The target is a bacterial DUF4314 domain-containing protein: MSYQKGDRVRLVRMGDDPDPVAPGTEGVVVHTADLYFPGERPQMQVSVNWDNGRSLSCIVPPDVLIRVDSAQP

The starting binder is a 119-residue nanobody: QVQLVESGGGLVQAGGSLRLSCAASGSSGGSYLMGWYRQAPGKQRELVATIYSFDDTDYADSVKGRFTISRDNAKNTVYLQMNSLKPEDTAVYYCRHGERREFGAETYWGQGTQVTVSS

Predicted starting complex, target first:
């Protein structure tokens, strides 16, 4: 499962952060990048333009997003 | 600007212990990844231990059972408790943090601290 620019997502959980995006916040993915360094677990940066004006990126794992249907304009 | 500052290195006899600390200054951003790497002369930098969110940890096989990584998120600090040290543990130890950013992520390395284990 991967995310791509334009996907509408909802944040289920954000891992450690002093000012996390709140669970339940929705937004649109603007960028993704694979994060890898030898010996580390693979992680993906998922950058989101959140509806509440936030722009803090998710790191998956441990952050959990779900893709949501944007058919409701 | 984020800076990583390692401390706790030094000279110790085989069988001894050291505790490394690494504090991030200049930022209060939480880290999605904290870890320790080491590099001995003539060798590539290698993973020693990592700690992820929810205190999920990985260790290199060569240090399992002897080293323990831990963290204090309130201080944005990662620790490495090194017990039963061996001469082959001699290396420069580097701290690494990964932090979430607006529309991105950044990773940081410390300058390193020397650990020397004498037989």
């Amino acid at each position: 499962m991967s995310y791509q620019k334009g996907d509408r997502v909802r944040l289920v959980r954000m891992g450690d952060d002093p000012d996390p995006v709140a669970p339940g916040t929705e937004g649109v993915v603007v960028h993704t990048a694979d994060l890898y360094f030898p010996g580390e677990r693979p992680q993906m940066q998922v950058s989101v333009n959140w509806d509440n004006g936030r722009s803090l990126s998710c790191i998956v794992p441990p952050d959990v997003l779900i893709r949501v249907d944007s058919a409701q304009p | 600007q984020v800076q990583l500052v390692e401390s706790g290195g030094g000279l110790v006899q085989a069988g001894g212990s050291l505790r490394l600390s690494c504090a991030a200054s200049g930022s209060s951003g939480g880290s999605y990844l904290m870890g320790w790497y080491r590099q001995a002369p003539g060798k590539q930098r290698e993973l020693v231990a990592t700690i992820y969110s929810f205190d999920d940890t990985d260790y290199a096989d060569s240090v399992k059972g002897r080293f323990t990584i831990s963290r204090d998120n309130a201080k944005n600090t990662v620790y490495l408790q090194m017990n039963s040290l061996k001469p082959e543990d001699t290396a420069v130890y580097y701290c690494r943090h990964g932090e979430r950013r607006e529309f991105g992520a950044e990773t940081y390395w410390g300058q390193g601290t020397q650990v020397t284990v004498s037989s």

At the site, the nanobody's CDR3 runs along target S55 to S57, with binder F103 against target V30 and S47 to N49, and binder R100 between target D17 and D63. CDR1 places Y32 on target L35, Q43 and I59. CDR2 reaches target R41 and P62, and the framework meets the target loop from F37 to E40. Numbering is sequential along each chain, not by an antibody scheme.

All structures are predicted, and every outcome is computed from their interfaces rather than measured. Each design is made from the current lead, initially the starting binder, and its substitutions carry forward only if it ranks higher.

Design 1 changes S to I at position 28 in CDR1. When this is modeled, the complex is essentially unaffected. Binder S28 only grazes target P18, and isoleucine finds no lasting partner, so the position appears peripheral.

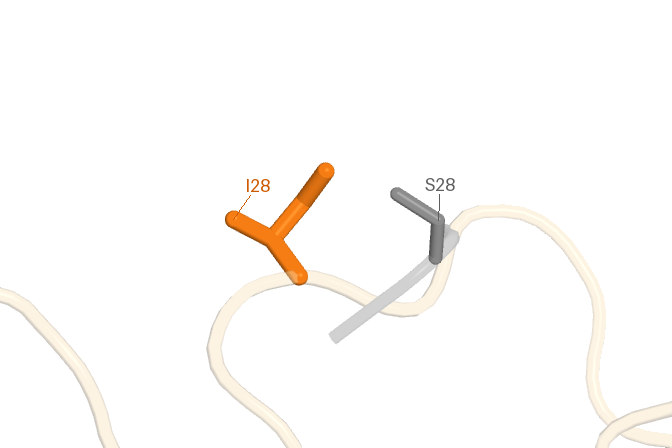
S to I at position 28, with the old binder laid onto the new pose, the old side chain gray and the new orange; target residues, blue in close-ups, are too distant to draw here. Only one of the repeated predictions is pictured each time, with dashes for its possible hydrogen bonds; some don't hold up in repeat predictions, and the text doesn't count them.

Design 2 changes G to V at position 29 in CDR1 and Y to R at position 52 in CDR2. Here the pair sharply lowers predicted binding. Binder G29 skims target P18, while binder Y52 lies against target R41 and Q43. Arginine might be repelled by target R41, but the variant cannot be placed reliably, and neither substitution is isolated.

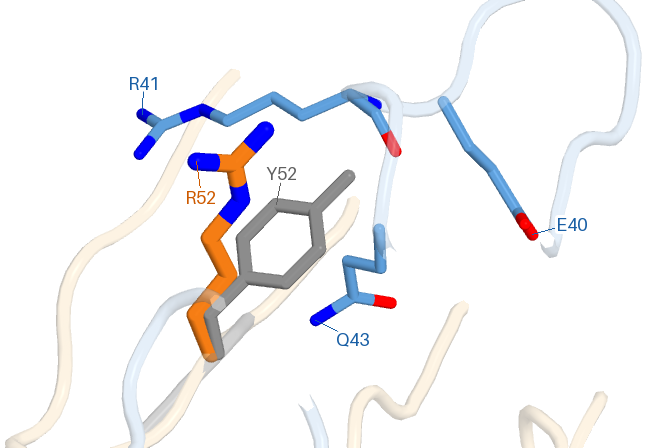
Y to R at position 52, laid onto the earlier design's pose, beside target E40, R41 and Q43.

Design 3 changes G to K at position 30 in CDR1 and G to D at position 104 in CDR3. Relative to the current lead, it is predicted to be a far poorer binder. Lysine adds a salt bridge to target D17 but approaches the like charge of target R54. Aspartate keeps glycine's backbone hydrogen bond to target S57, yet neighboring binder F103 loses target V48 and N49. Either disturbance could matter.

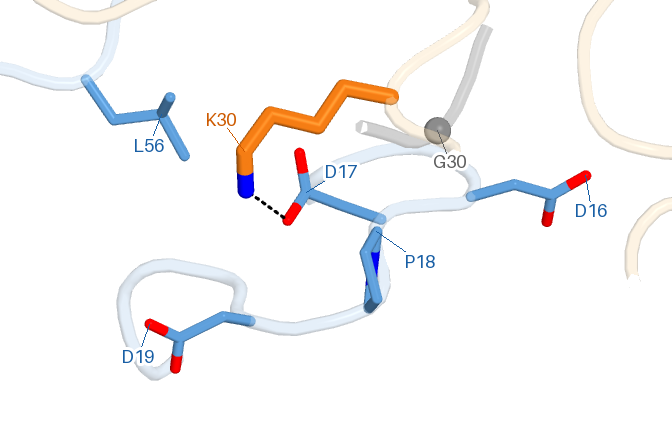
G to K at position 30, with target D16 to D19 and L56.

Design 4 changes Y to N at position 32 in CDR1 and R to N at position 101 in CDR3. The change badly hurts predicted binding. No trustworthy arrangement emerges, so the new contacts are unknown. Binder R101 holds target S57 through its backbone, which asparagine could also do. Losing the tyrosine's packing on target L35, Q43 and I59 is therefore the likelier cause, though unproven here.

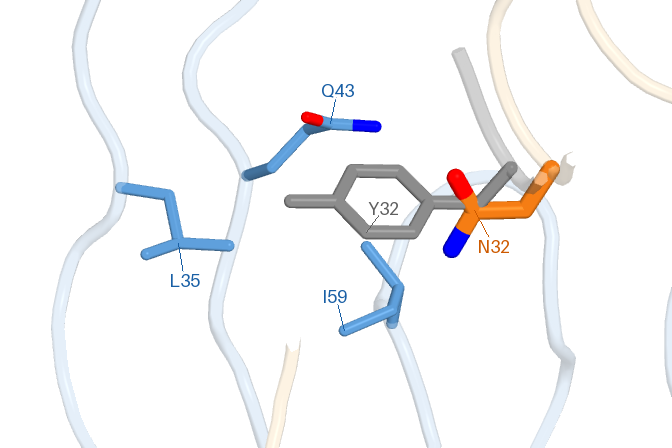
Y to N at position 32, with target L35, Q43 and I59.

Design 5 changes G to S at position 30. With this substitution, recognition of the target is expected to improve. Glycine only brushes target D16 to P18, whereas serine hydrogen-bonds to target D17. A small hydroxyl plausibly suits this acidic loop, although backbone hydrogen bonds also shift elsewhere. This design becomes the current lead.

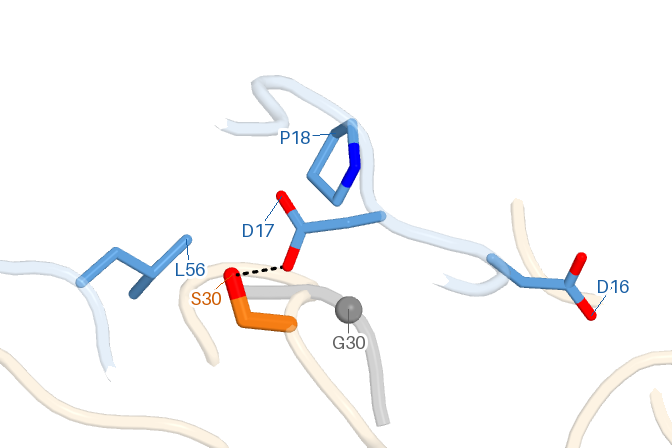
G to S at position 30, with target D16, D17, P18 and L56.

Design 6 changes S to N at position 53 in CDR2 and F to I at position 103 in CDR3. When the pair is modeled, the complex is strongly destabilized. Binder position 53 trades target P62 for G15. The phenylalanine covers target V30, V48, N49 and S55, while isoleucine hardly reaches target S47 and loses the backbone hydrogen bonds too. A broad ring probably fits this surface better, but the two effects are not separated.

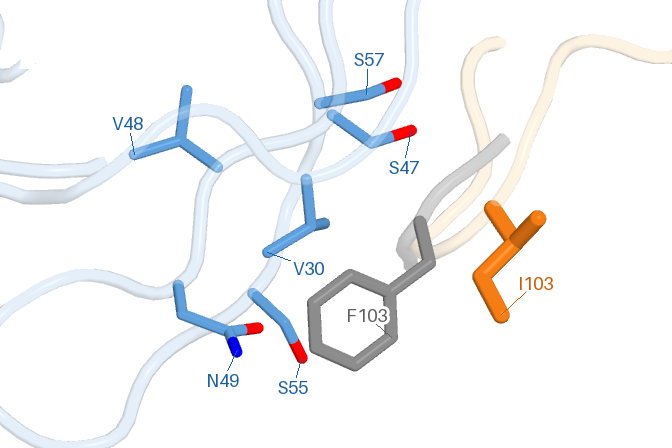
F to I at position 103, with target V30, S47 to N49, S55 and S57.

Design 7 changes G to Y at position 104. Here the substitution lowers predicted binding. The glycine backbone hydrogen-bonds to target S47 and S57, but tyrosine keeps only S57 and adds no packing. Binder R100 also loses target D17 and I59, suggesting that the bulk shifts CDR3.

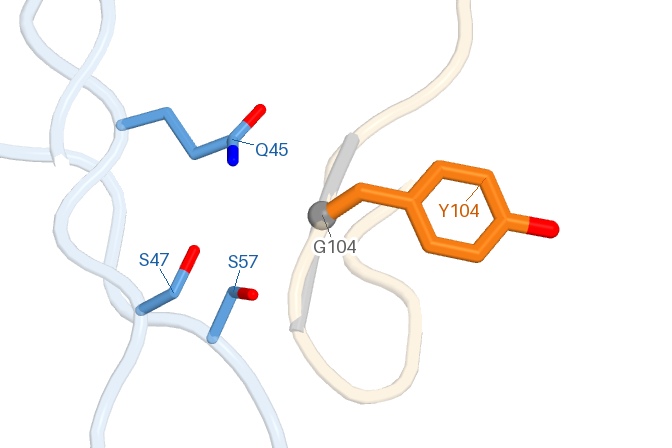
G to Y at position 104, with target Q45, S47 and S57.

Design 8 changes G to W at position 104. Relative to the current lead, this makes a poorer predicted binder. The bond to target S47 again disappears, as do binder R100's contacts with target D17 and I59. The shared pattern suggests that glycine's small size or backbone freedom helps seat the loop.

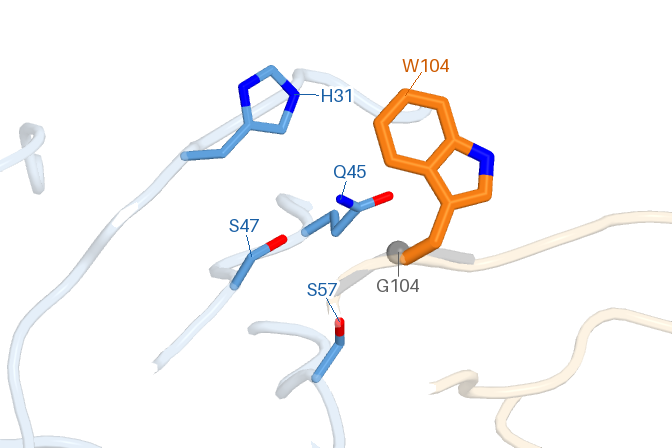
G to W at position 104, with target H31, Q45, S47 and S57.

Design 9 changes S to F at position 30 and R to L at position 100 in CDR3. The change severely hurts computed binding. Phenylalanine rests on target P18 but gives up serine's hydrogen bond to D17. Leucine lies against target L35 and I59 and cannot replace arginine's salt bridges to D17 and D63. Together they strip polar partners from an acidic patch, a likely reason for the loss.

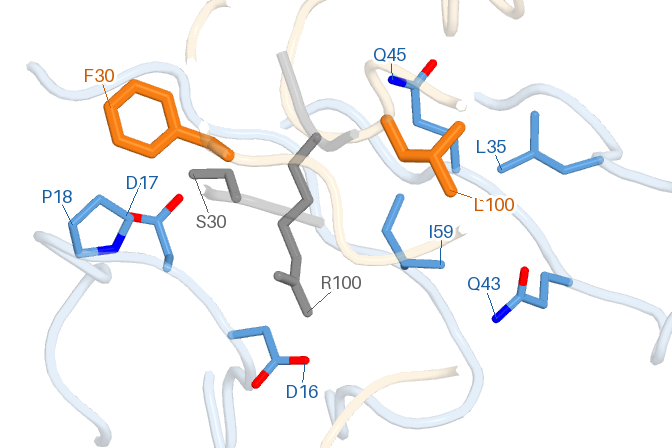
R to L at position 100 and S to F at position 30, with target D17, P18, L35, Q45 and I59.

Design 10 changes Y to N at position 32, this time alone. Should this substitution be made, recognition is predicted to deteriorate greatly. Asparagine hydrogen-bonds to target Q43 and still touches I59, but no longer reaches L35. A small polar group apparently cannot stand in for the ring, which could also account for design 4.

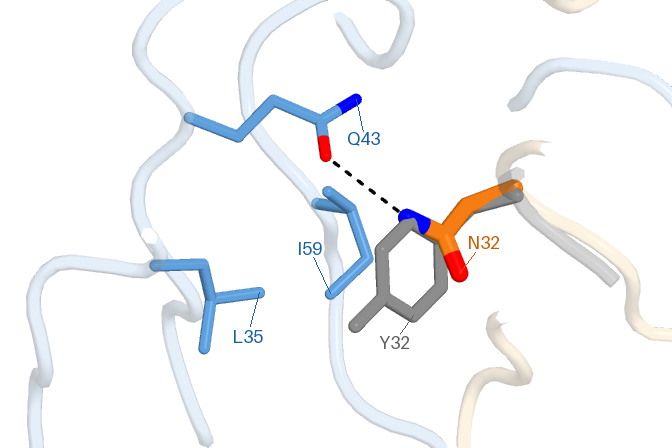
Y to N at position 32, beside target L35, Q43 and I59.

Design 11 changes E to R at position 102 and A to V at position 105, both in CDR3. When these are modeled, the complex is destabilized. Glutamate's hydrogen bond and packing with target S55 dwindle to a glancing contact. Valine reaches target L35 but loses alanine's backbone hydrogen bond to Q45. The added nonpolar contact seems not to repay these losses.

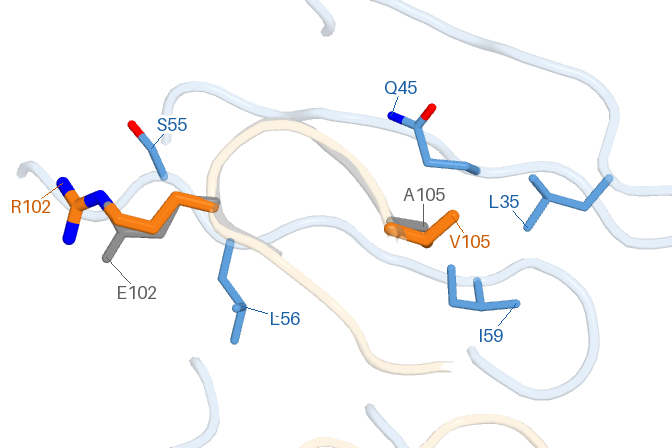
A to V at position 105 and E to R at position 102, with target L35, Q45 and S55.

Design 12 changes L to I at position 33 in CDR1. Here the substitution keeps predicted binding about steady. Both isomers rest against target E40. Binder L47 and T50 gain packing on that glutamate while binder R96 loses it, in what looks like an even exchange.

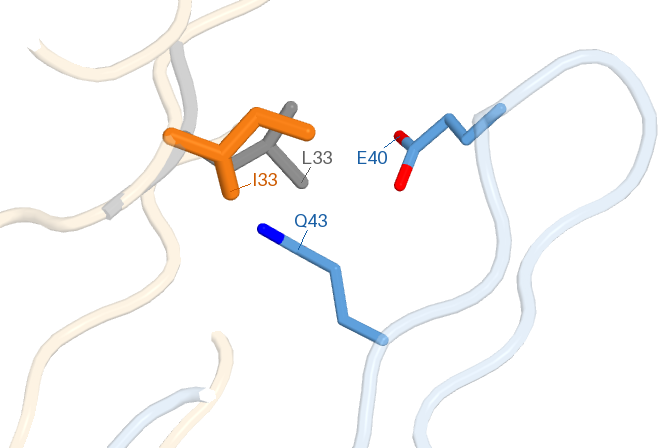
L to I at position 33, with target E40 and Q43.

Design 13 changes R to Y at position 100. Against the current lead, it is a much poorer binder in the prediction. Tyrosine still contacts target M14 and I59 and hydrogen-bonds to D63 and the G15 backbone, but the salt bridges to D17 and D63 vanish. Binder R71 also loses its bridge to target D16. With design 9, this suggests that the position needs positive charge.

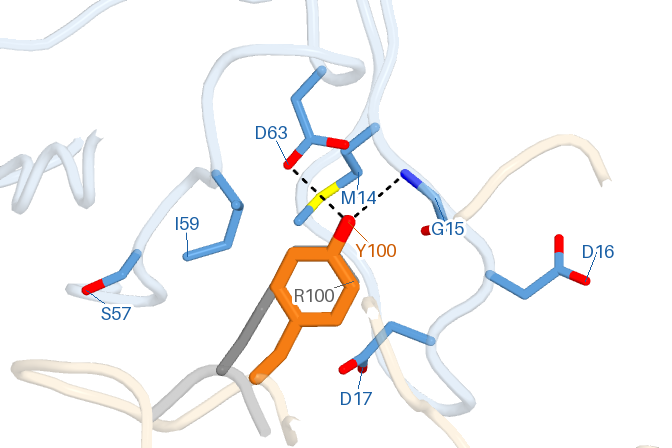
R to Y at position 100, with target M14, G15, D17, I59 and D63.

Design 14 changes G to S at position 29 and L to V at position 33. The change is roughly neutral for predicted binding. Serine, like glycine, only skirts target P18. The shorter valine draws back from target E40, but binder L47 gains contact there, perhaps compensating.

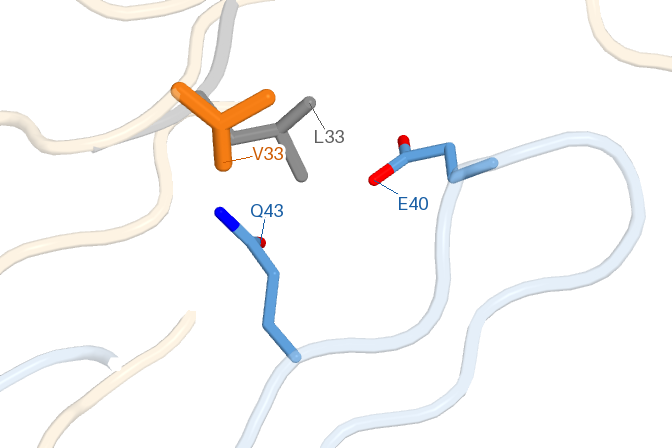
L to V at position 33, with target E40 and Q43.

Design 15 changes L to I at position 33 and Y to I at position 52. Should both be made, recognition is predicted to improve. Binder position 52 leaves target R41 and Q43 for P61 and P62, whose nonpolar rings suit isoleucine. Binder I33 loosens from target E40 as binder L47 and T50 close in. Since I33 alone is neutral in design 12, the gain probably comes from I52 or from the combination. This design becomes the current lead, retaining S30.

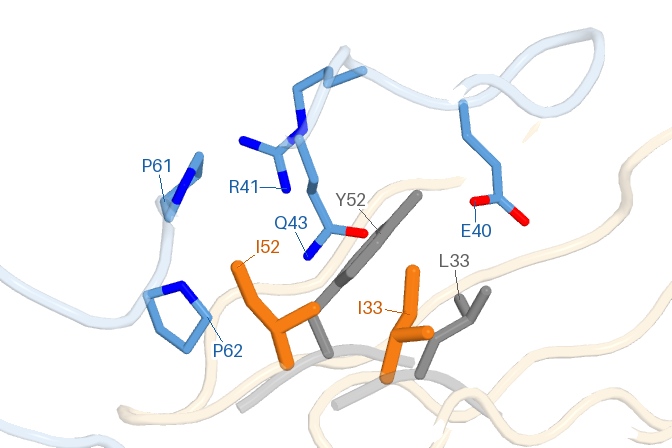
Y to I at position 52 and L to I at position 33, with target E40, R41, Q43, P61 and P62.

Design 16 changes Y to P at position 32 and T to A at position 57 in CDR2. When this pair is modeled, the complex is destabilized. Proline touches target I59 and P62 but gives up L35 and Q43. Alanine loses only threonine's faint contact with target R41, so the missing tyrosine is the likelier cause, in line with design 10.

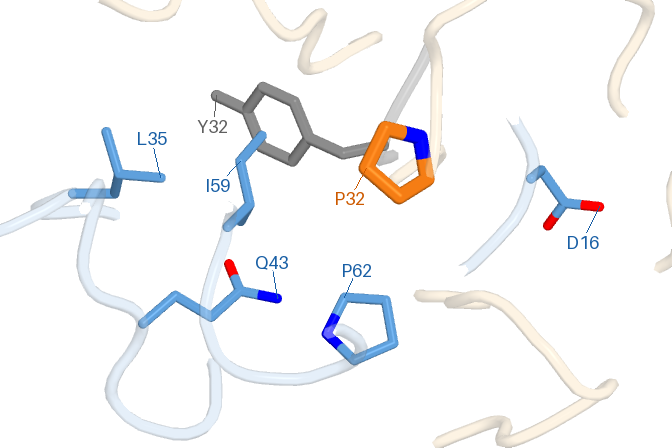
Y to P at position 32, with target L35, Q43, I59 and P62.

The best predicted binder is design 15, carrying G to S at position 30, L to I at position 33 and Y to I at position 52: QVQLVESGGGLVQAGGSLRLSCAASGSSGSSYIMGWYRQAPGKQRELVATIISFDDTDYADSVKGRFTISRDNAKNTVYLQMNSLKPEDTAVYYCRHGERREFGAETYWGQGTQVTVSS

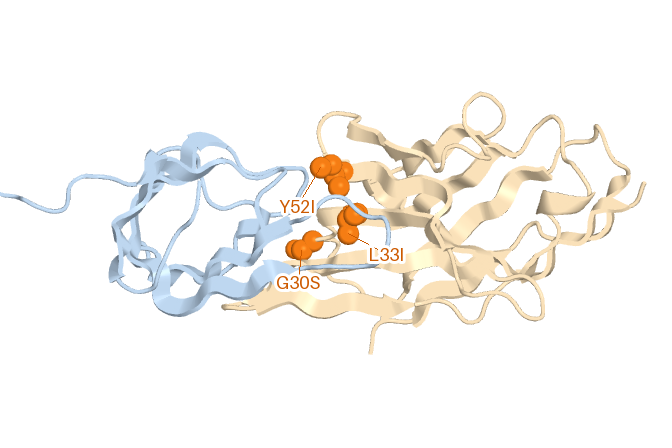
The final complex, with the target pale blue, the binder pale orange and side chains that differ from the start as orange spheres.

The predictions favor a binder that meets this target's acidic patch with charge and hydrogen bonds: arginine at position 100 for target D17 and D63, and serine at position 30 for D17. They also favor tyrosine at position 32 across target L35, Q43 and I59, and glycine at position 104, where CDR3 bonds through its backbone to target S57.

Paired substitutions support, less directly, phenylalanine at position 103 on the target's strand surface, isoleucine at position 52 against target P61 and P62, and keeping binder E102 and A105. Salt bridges from binder D56 and D58 to target R41, binder R71 to target D16 and binder R96 to target E40 are present in the final model, but those positions are untested. Binder positions 28 and 33 tolerate the aliphatic residues tried, and position 29 accepts serine.

The predictions disfavor removing the charge at position 100, losing the rings at positions 32 and probably 103, or adding bulk at position 104. Positive charge at positions 30, 52 and 102 is also suspect, though each appears only alongside another substitution.